Designing a nanobody against a muconolactone isomerase domain protein

A phenylalanine on a helix marks this site, which also includes a run of acidic residues and a beta strand. The target is a muconolactone isomerase domain-containing protein from a Planctomycetota bacterium. All structures and binding changes here are computed predictions, not observations.

Target sequence: MLFLLEVEVEHPPSGSMVKFLERVVQEWDAFQRLQDRGKILAGGKLSGRRGAAAILQVRGPEDADLLVASLPLFPHFTRISLTPLVDAEEARGNARRLLAVARRMQPDAPSESPSSQERG

Starting nanobody: QVQLVESGGGVVQPGRSLRLSCAASGSTSSIALMGWYRQAPGKQRELVASIAVKRGITNYADSVKGRFTISRDNSKNTMYLQMNSLKPEDTAVYYCYAITRDVTDDGYISLTLYWGQGTQVTVSS

Predicted structure:
Amino acid sequence: MLFLLEVEVEHPPSGSMVKFLERVVQEWDAFQRLQDRGKILAGGKLSGRRGAAAILQVRGPEDADLLVASLPLFPHFTRISLTPLVDAEEARGNARRLLAVARRMQPDAPSESPSSQERG
Amino acid sequence: QVQLVESGGGVVQPGRSLRLSCAASGSTSSIALMGWYRQAPGKQRELVASIAVKRGITNYADSVKGRFTISRDNSKNTMYLQMNSLKPEDTAVYYCYAITRDVTDDGYISLTLYWGQGTQVTVSS
Repeated sequence: MLFLLEVEVEHPPSGSMVKFLERVVQEWDAFQRLQDRGKILAGGKLSGRRGAAAILQVRGPEDADLLVASLPLFPHFTRISLTPLVDAEEARGNARRLLAVARRMQPDAPSESPSSQERG
Repeated sequence: QVQLVESGGGVVQPGRSLRLSCAASGSTSSIALMGWYRQAPGKQRELVASIAVKRGITNYADSVKGRFTISRDNSKNTMYLQMNSLKPEDTAVYYCYAITRDVTDDGYISLTLYWGQGTQVTVSS
């Protein structure tokens, strides 16, 4: 299953900047490992905000929860959002099927006479 | 709201065992995940183990695999961490955590994180 993960991260503690930045480096190292294993398909840091976004590929919702809870910055997340996604190929296939159904259920429309084309 | 209360910490010799408990109360029906983090002196919190509430899927830090076992009693809303073959490196404050899952008005899944107050585990000769 595909999920859009979005997280926001708290402001770093003033007395622990080095330790916080060490954790941030560990987060991006974990991110790279998850990408290498196909668990993260794409993602990165939010430009202009304290946070990140990623596309997760996992077996189900609880697997997404476990992945998020394993991230080095997890104790520092102030907001965690998961949005389940349908991939683009499946979404396109679904849209084609819906269009076909809509065309079959379409009531008789006014004819597409030549006069309607001349007005266009 | 969820409240978490840890128990079972203490001082033990290397090679011994401890069992930690975490009792959840409040709005516990929305809990999706529970687990343990630990914080050693001078270090930041790190994951120890997690358990998914519905399917019982577990995850362990590499440093505790084969030694620690996480489990949950759904009827009591209580989670356990069995810690065997304890090492001095396991010395830390152990924090219970829980994630609740809610669907927002916008249709997104929102996760909310709750922490216990922590219990000290000390492994020393």

Numbering is sequential along each chain, not by antibody convention. Initially, the binder's CDR2 loop meets target E62, D63 and L66, while CDR3 covers the phenylalanine, target F74, and pairs with the strand at I80 and L82. All mutations are in the binder, and each candidate is built from and compared with the incumbent, the best design so far.

1. Should L to F at position 33, R to K at 55 and I to V at 57 bind worse than the starting design? Result: Yes, far worse by prediction, so the start remains the incumbent. No reliable pose emerges. Binder L33 and I57 originally rest against target L66, and binder R55 pairs with target D63. The ring may crowd this helix, but no mutation is isolated.

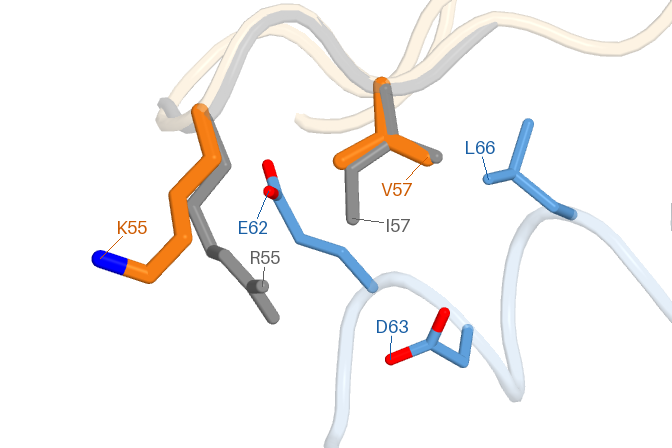
R to K at 55 and I to V at 57, overlaid on the earlier pose near target E62, D63 and L66, with old side chains gray, new ones orange and target residues blue. In every panel, a dashed line is a polar contact in that particular model; the text follows the consensus of the predictions, so the two can differ.

2. How does binding respond to I to L at position 99 and L to K at 111? Result: Predicted binding improves, giving a new incumbent. In CDR3, L99 keeps target F74 and also reaches D65. Binder K111 retains the backbone bond to target I80 and packing against I80 and L82, adding a salt bridge to D65. Lysine plausibly suits both surfaces, with its hydrocarbon stem and charged tip.

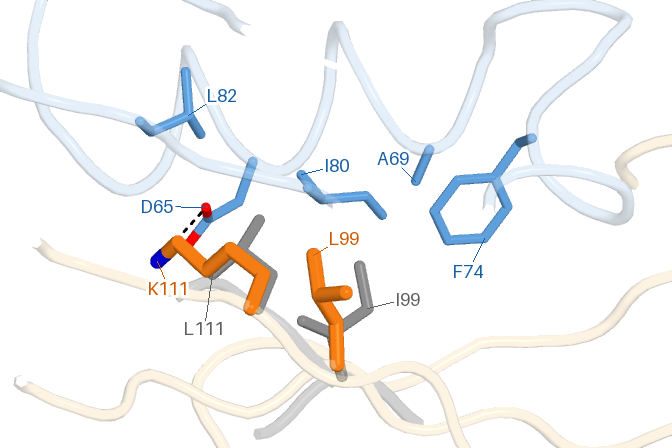
L to K at 111 and I to L at 99, with target D65, F74, I80 and L82.

3. Does binding survive I to Y at position 57, Y to M at 97 and L to I at 113? Result: Yes, it is predicted to improve, and all three carry forward. Binder residue 57 shifts from target L66 to D63, while binder M97 keeps target F74 but leaves A69. Binder I113 touches target I80 as well as F74, perhaps filling the nonpolar space between them better.

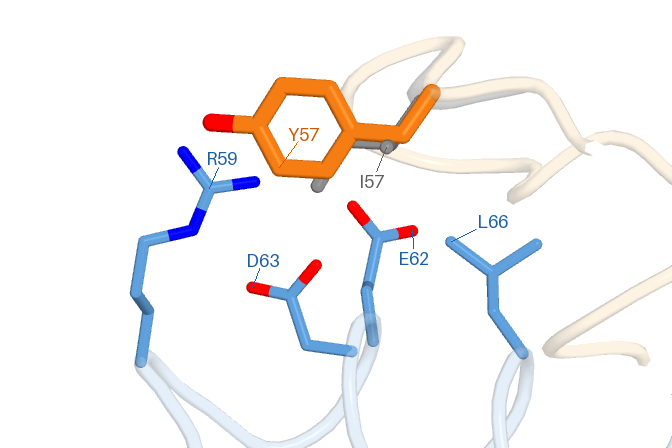
I to Y at 57, with target R59, E62, D63 and L66.

4. Would A to Q at position 32, G to R at 56 and Y to D at 57 bind more weakly or more strongly? Result: Probably neither; predictions are roughly equal, and the incumbent stays. Binder D57 gains a salt bridge to target R59 but sits near the like-charged D63, so attraction and repulsion may cancel. Binder Q32 and R56 make little contact.

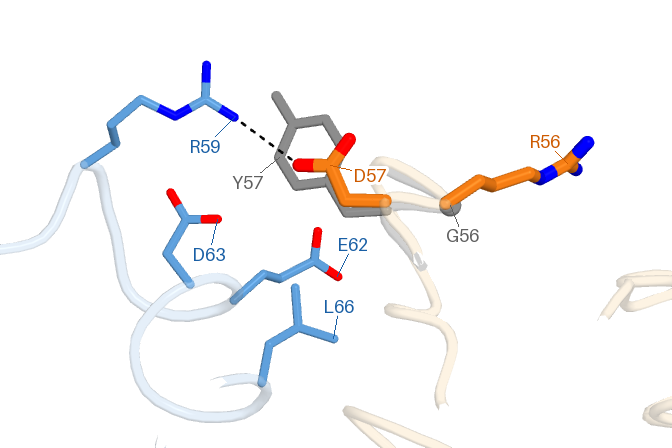
Y to D at 57 and G to R at 56, with target R59, E62 and D63.

5. Is binding gained or reduced with A to L at position 32 and I to K at 113? Result: Greatly reduced in the prediction, so both are dropped. The candidate cannot be placed confidently. Binder A32 only grazes the target, so the likelier cause is a charge where binder I113 meets the nonpolar target residues F74 and I80.

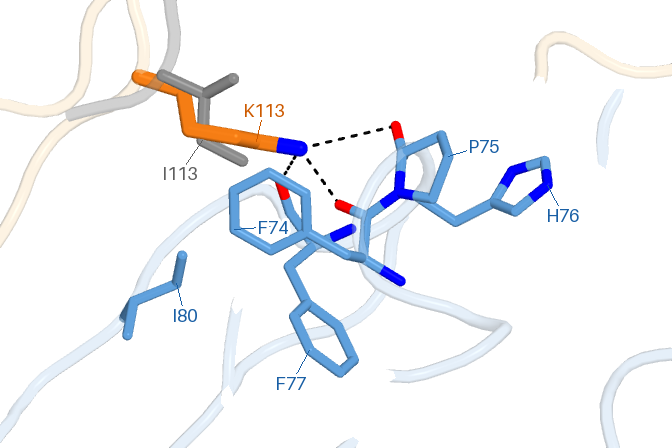
I to K at 113, with target F74, F77 and I80.

6. Would I to Y at position 109 and S to V at 110 tighten or loosen the grip? Result: Neither is expected, and the incumbent stays. Binder Y109 keeps the backbone bond to target L82 and lies against F3 and L82, but loses a hydrogen bond to S81. Binder V110 remains peripheral. The extra CDR3 packing brings no evident benefit.

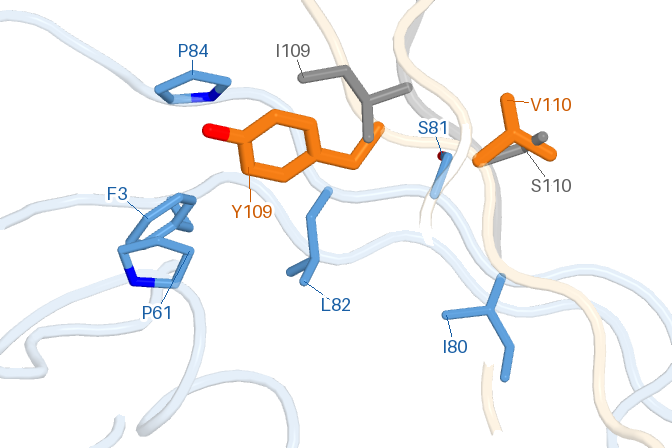
I to Y at 109 and S to V at 110, with target F3, S81 and L82.

7. Should A to I at position 52 and L to Y at 99 bind worse than the incumbent? Result: Yes, predicted binding is far worse, and neither is kept. Both larger side chains add contacts, binder I52 with target L66 and binder Y99 with target I80. However, binder K54 and R55 lose their backbone bonds to target E62, suggesting that added bulk displaces CDR2.

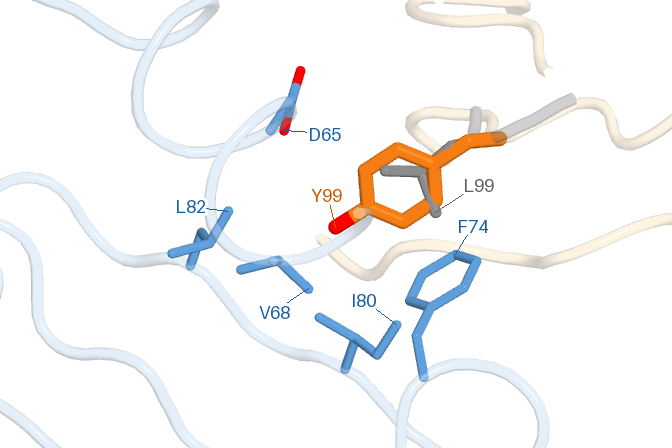
L to Y at 99, with target D65, F74 and I80.

8. What happens to binding with L to P at position 33, V to E at 53 and L to E at 99? Result: It is severely impaired as modelled, so the incumbent stands. There is no dependable pose. Proline may disrupt CDR1 packing against target D65 and L66, while the glutamates could repel target E62 and D65.

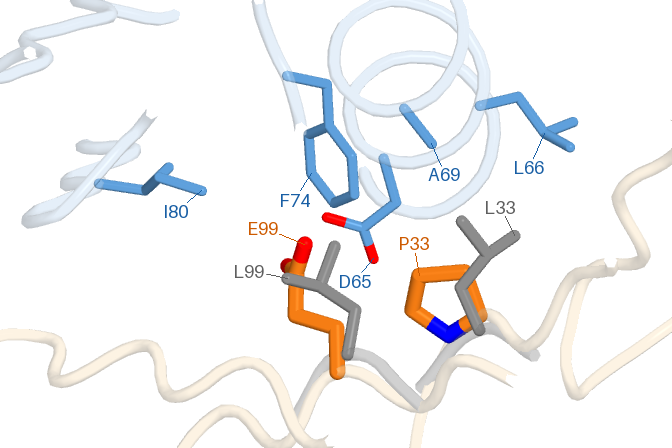
L to P at 33 and L to E at 99, overlaid on the earlier pose near target D65, L66 and F74.

9. Does binding survive A to G at position 52 and D to R at 102? Result: Yes, predicted binding improves, and this becomes the incumbent. Binder G52 gives up packing against target E62, while binder G56 and Y57 gain backbone hydrogen bonds to it. Removing the methyl may let CDR2 close around the carboxylate. Binder R102 makes no lasting contact, though its charge could complement the acidic site.

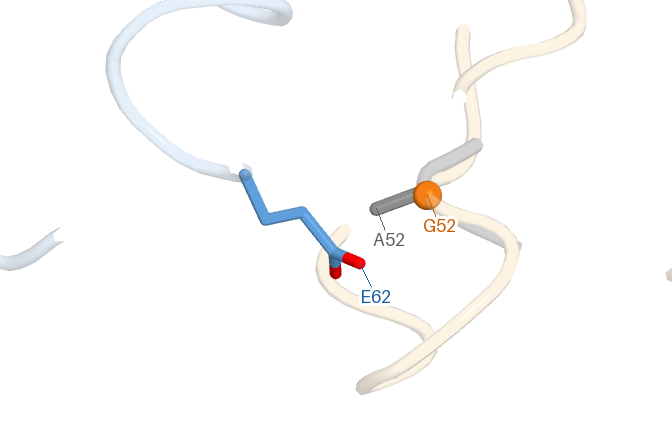
A to G at 52, with target E62.

10. Would S to G at position 50, Y to F at 108 and I to F at 113 bind more weakly or more strongly? Result: More weakly, by prediction, so none is retained. Binder F113 adds target P75 and F77 to its contacts, but binder F108 loses the tyrosine's contact with target S81. Binder residue 50 stays marginal. The lost contact or an awkward fit at 113 could be responsible.

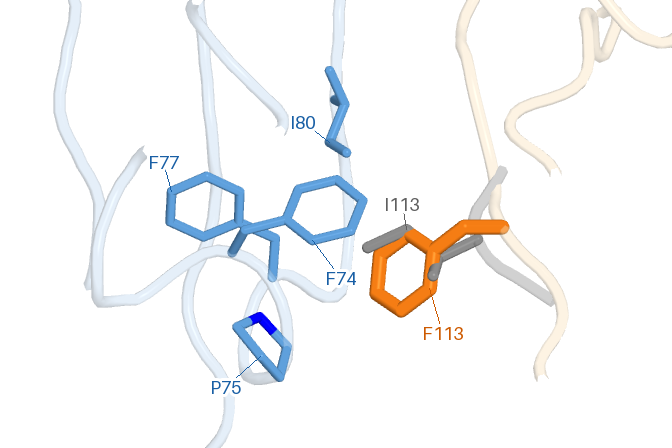
I to F at 113, with target F74, P75, F77 and I80.

11. Is binding gained or reduced with Y to W at position 57 and I to E at 113? Result: Computed binding is sharply reduced, and the incumbent holds. No trustworthy pose is found. Binder position 57 stays aromatic, whereas 113 would put a carboxylate against target F74 and I80. As with lysine there, burying a charge is the likely cost.

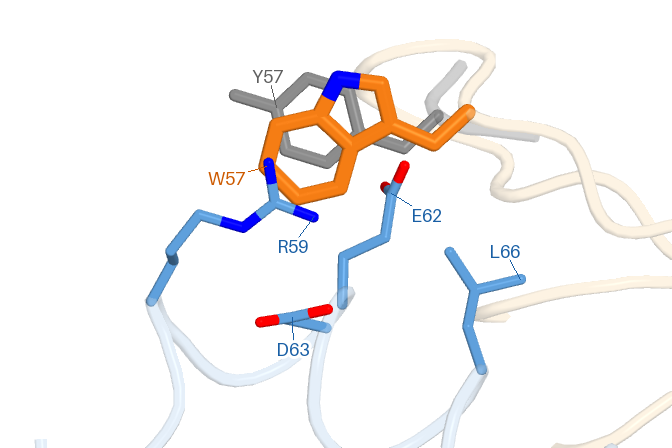
Y to W at 57, with target R59, E62 and D63.

12. Would V to N at position 53, Y to W at 57 and I to L at 113 tighten or loosen the grip? Result: They are predicted to loosen it and are dropped. Binder W57 reproduces the tyrosine's contacts, and binder N53 adds a backbone bond to target E62. Binder L113 keeps target F74 but here loses I80. Side-chain shape may matter, though the cause is not isolated.

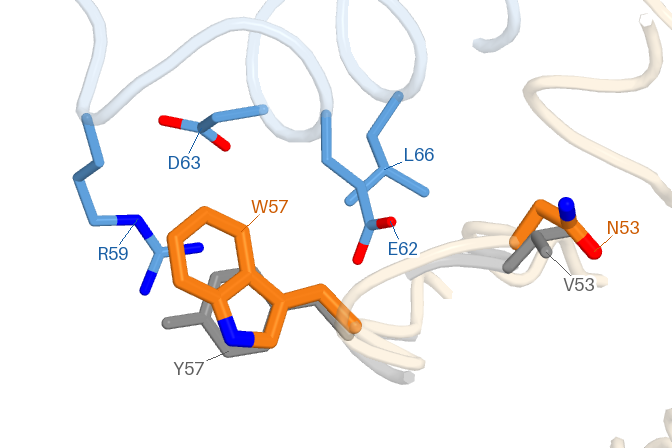
Y to W at 57 and V to N at 53, with target R59, E62 and D63.

13. Should G to M at position 56, T to D at 58 and I to Y at 109 bind worse than the incumbent? Result: Yes, worse as modelled, so none carries forward. The mutated residues keep their contacts, but binder R55 loses its backbone bond to target E62. Since Y109 appears tolerated in candidate 6, the CDR2 mutations are the likelier cause.

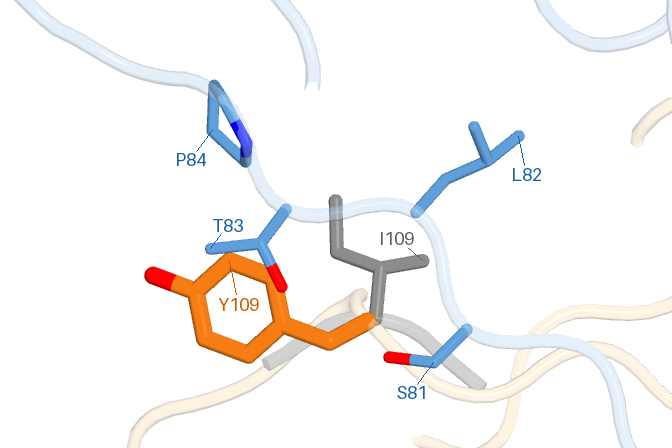
I to Y at 109, with target L82 and P84.

14. How does binding respond to R to Y at position 55 and I to Y at 113? Result: Predicted binding is greatly impaired, and the incumbent stays. Binder Y55 holds target E62 as arginine does. Binder Y113 adds hydrogen bonds to the target backbone at F74, P75 and F77. These contacts do not explain the loss, although a ring at 113 also accompanies the decline in candidate 10.

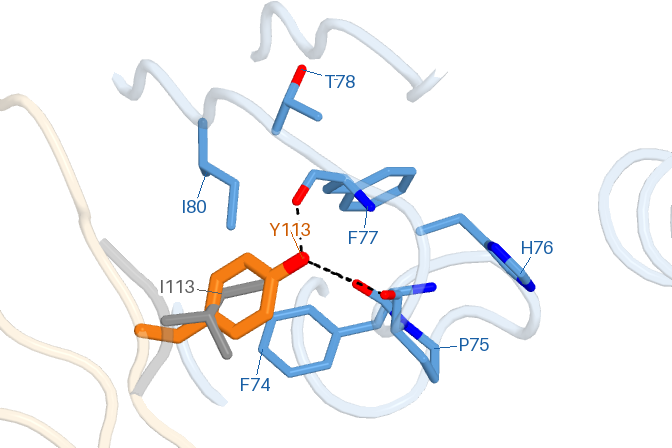
I to Y at 113, with target F74, P75, F77 and I80.

15. Does binding survive G to L at position 52 and K to P at 111? Result: No, it is expected to weaken greatly, so both are discarded. Binder L52 presses against target E62, which loses its backbone bonds from binder K54, R55 and G56. Binder P111, lacking both charge and an amide hydrogen, forfeits the salt bridge to target D65 and the backbone bond to I80. Either disruption could be costly.

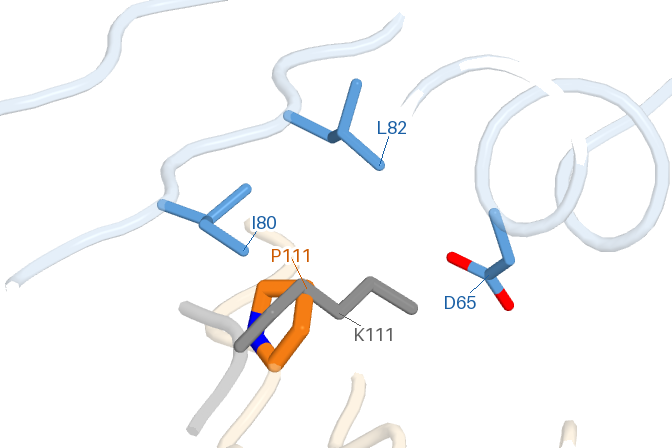
K to P at 111, with target D65, I80 and L82.

16. Would K to A at position 111 and I to L at 113 bind more weakly or more strongly? Result: Far more weakly by prediction, so the incumbent remains. Binder A111 keeps the backbone bond to target I80 but loses D65 and L82, while binder L113 still touches target F74 and I80. Binder R101 picks up a salt bridge to target D65, apparently without making up for the lysine.

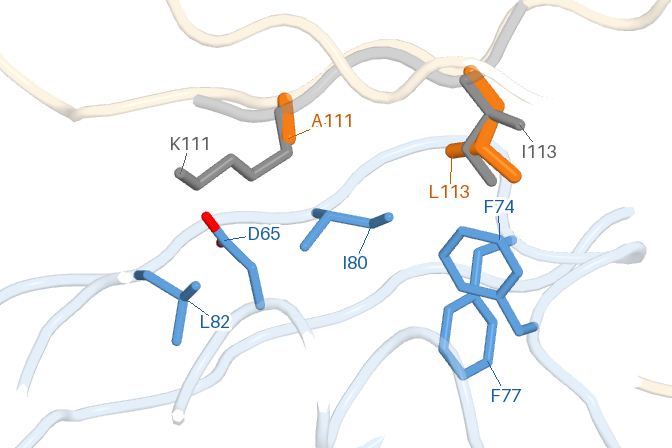
K to A at 111 and I to L at 113, with target D65, F74, I80 and L82.

17. Is binding gained or reduced with G to S at position 52, G to N at 56 and S to Y at 110? Result: Neither; computed binding is about level, and the incumbent stays. The small binder S52 hydrogen-bonds to target E62, while binder residues 56 and 57 lose their bonds to it. Binder Y110 gains contacts with target R79 and S81. Gains and losses may balance.

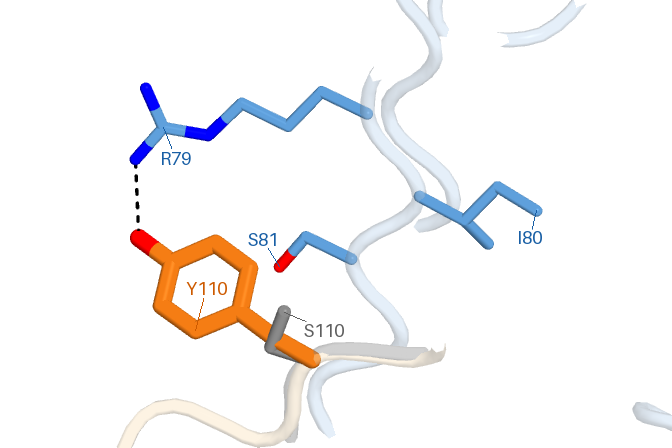
S to Y at 110, with target R79, I80 and S81.

18. Would I to V at position 51 and R to E at 55 tighten or loosen the grip? Result: Neither, according to the prediction, so they are not adopted. Binder residue 51 still only brushes target L66. Binder E55 keeps the packing and backbone bond to target E62, probably because neither requires a positive side chain.

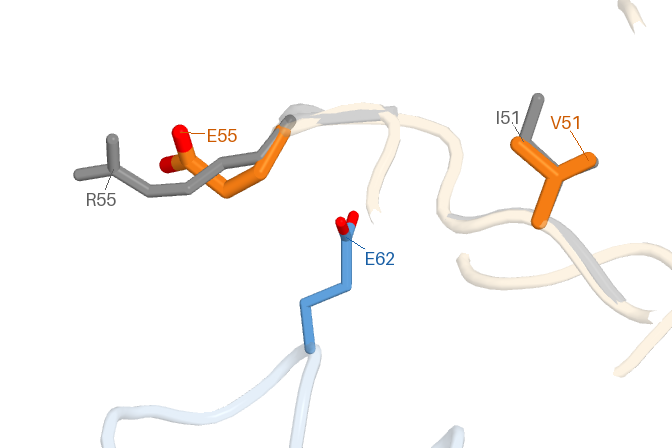
R to E at 55 and I to V at 51, with target E62.

The best design is candidate 9, predicted to bind far better than the start, with a confidently modelled interface. It carries A to G at position 52, I to Y at 57, Y to M at 97, I to L at 99, D to R at 102, L to K at 111 and L to I at 113.

Final nanobody: QVQLVESGGGVVQPGRSLRLSCAASGSTSSIALMGWYRQAPGKQRELVASIGVKRGYTNYADSVKGRFTISRDNSKNTMYLQMNSLKPEDTAVYYCMALTRRVTDDGYISKTIYWGQGTQVTVSS

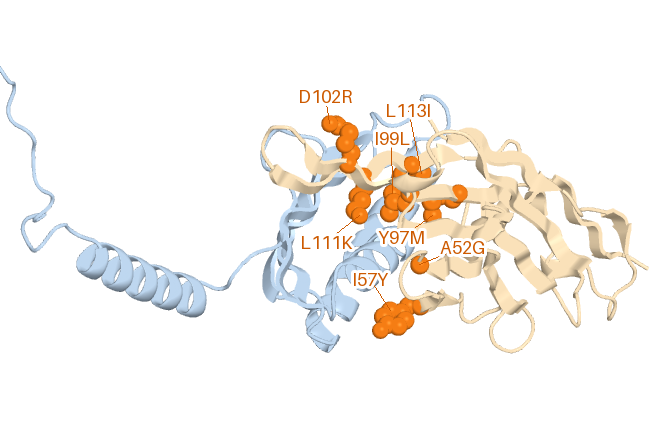
The final complex, with the target pale blue, the binder pale orange and side chains that differ from the start as orange spheres.

Because mutations come in groups, preferences at single positions are inferences. Around target F74 and I80, the predictions favor medium-sized nonpolar side chains: binder M97, L99 and especially I113. Along the target strand, they favor backbone pairing from binder positions 109 and 111, with a lysine at 111 that covers target I80 and L82 while reaching D65. At target E62, they favor a CDR2 backbone wrapped around the carboxylate, with a small residue at binder position 52 and tyrosine at 57. Binder L33 and framework residues including Y37, Q44, R45, L47 and W115 complete the interface.

The predictions tolerate some variation at binder positions 55, 109 and 110. They disfavor charges or rings at 113, bulk at 52, proline or alanine at 111, tyrosine or glutamate at 99, and phenylalanine or proline at 33, even where a larger side chain adds contacts.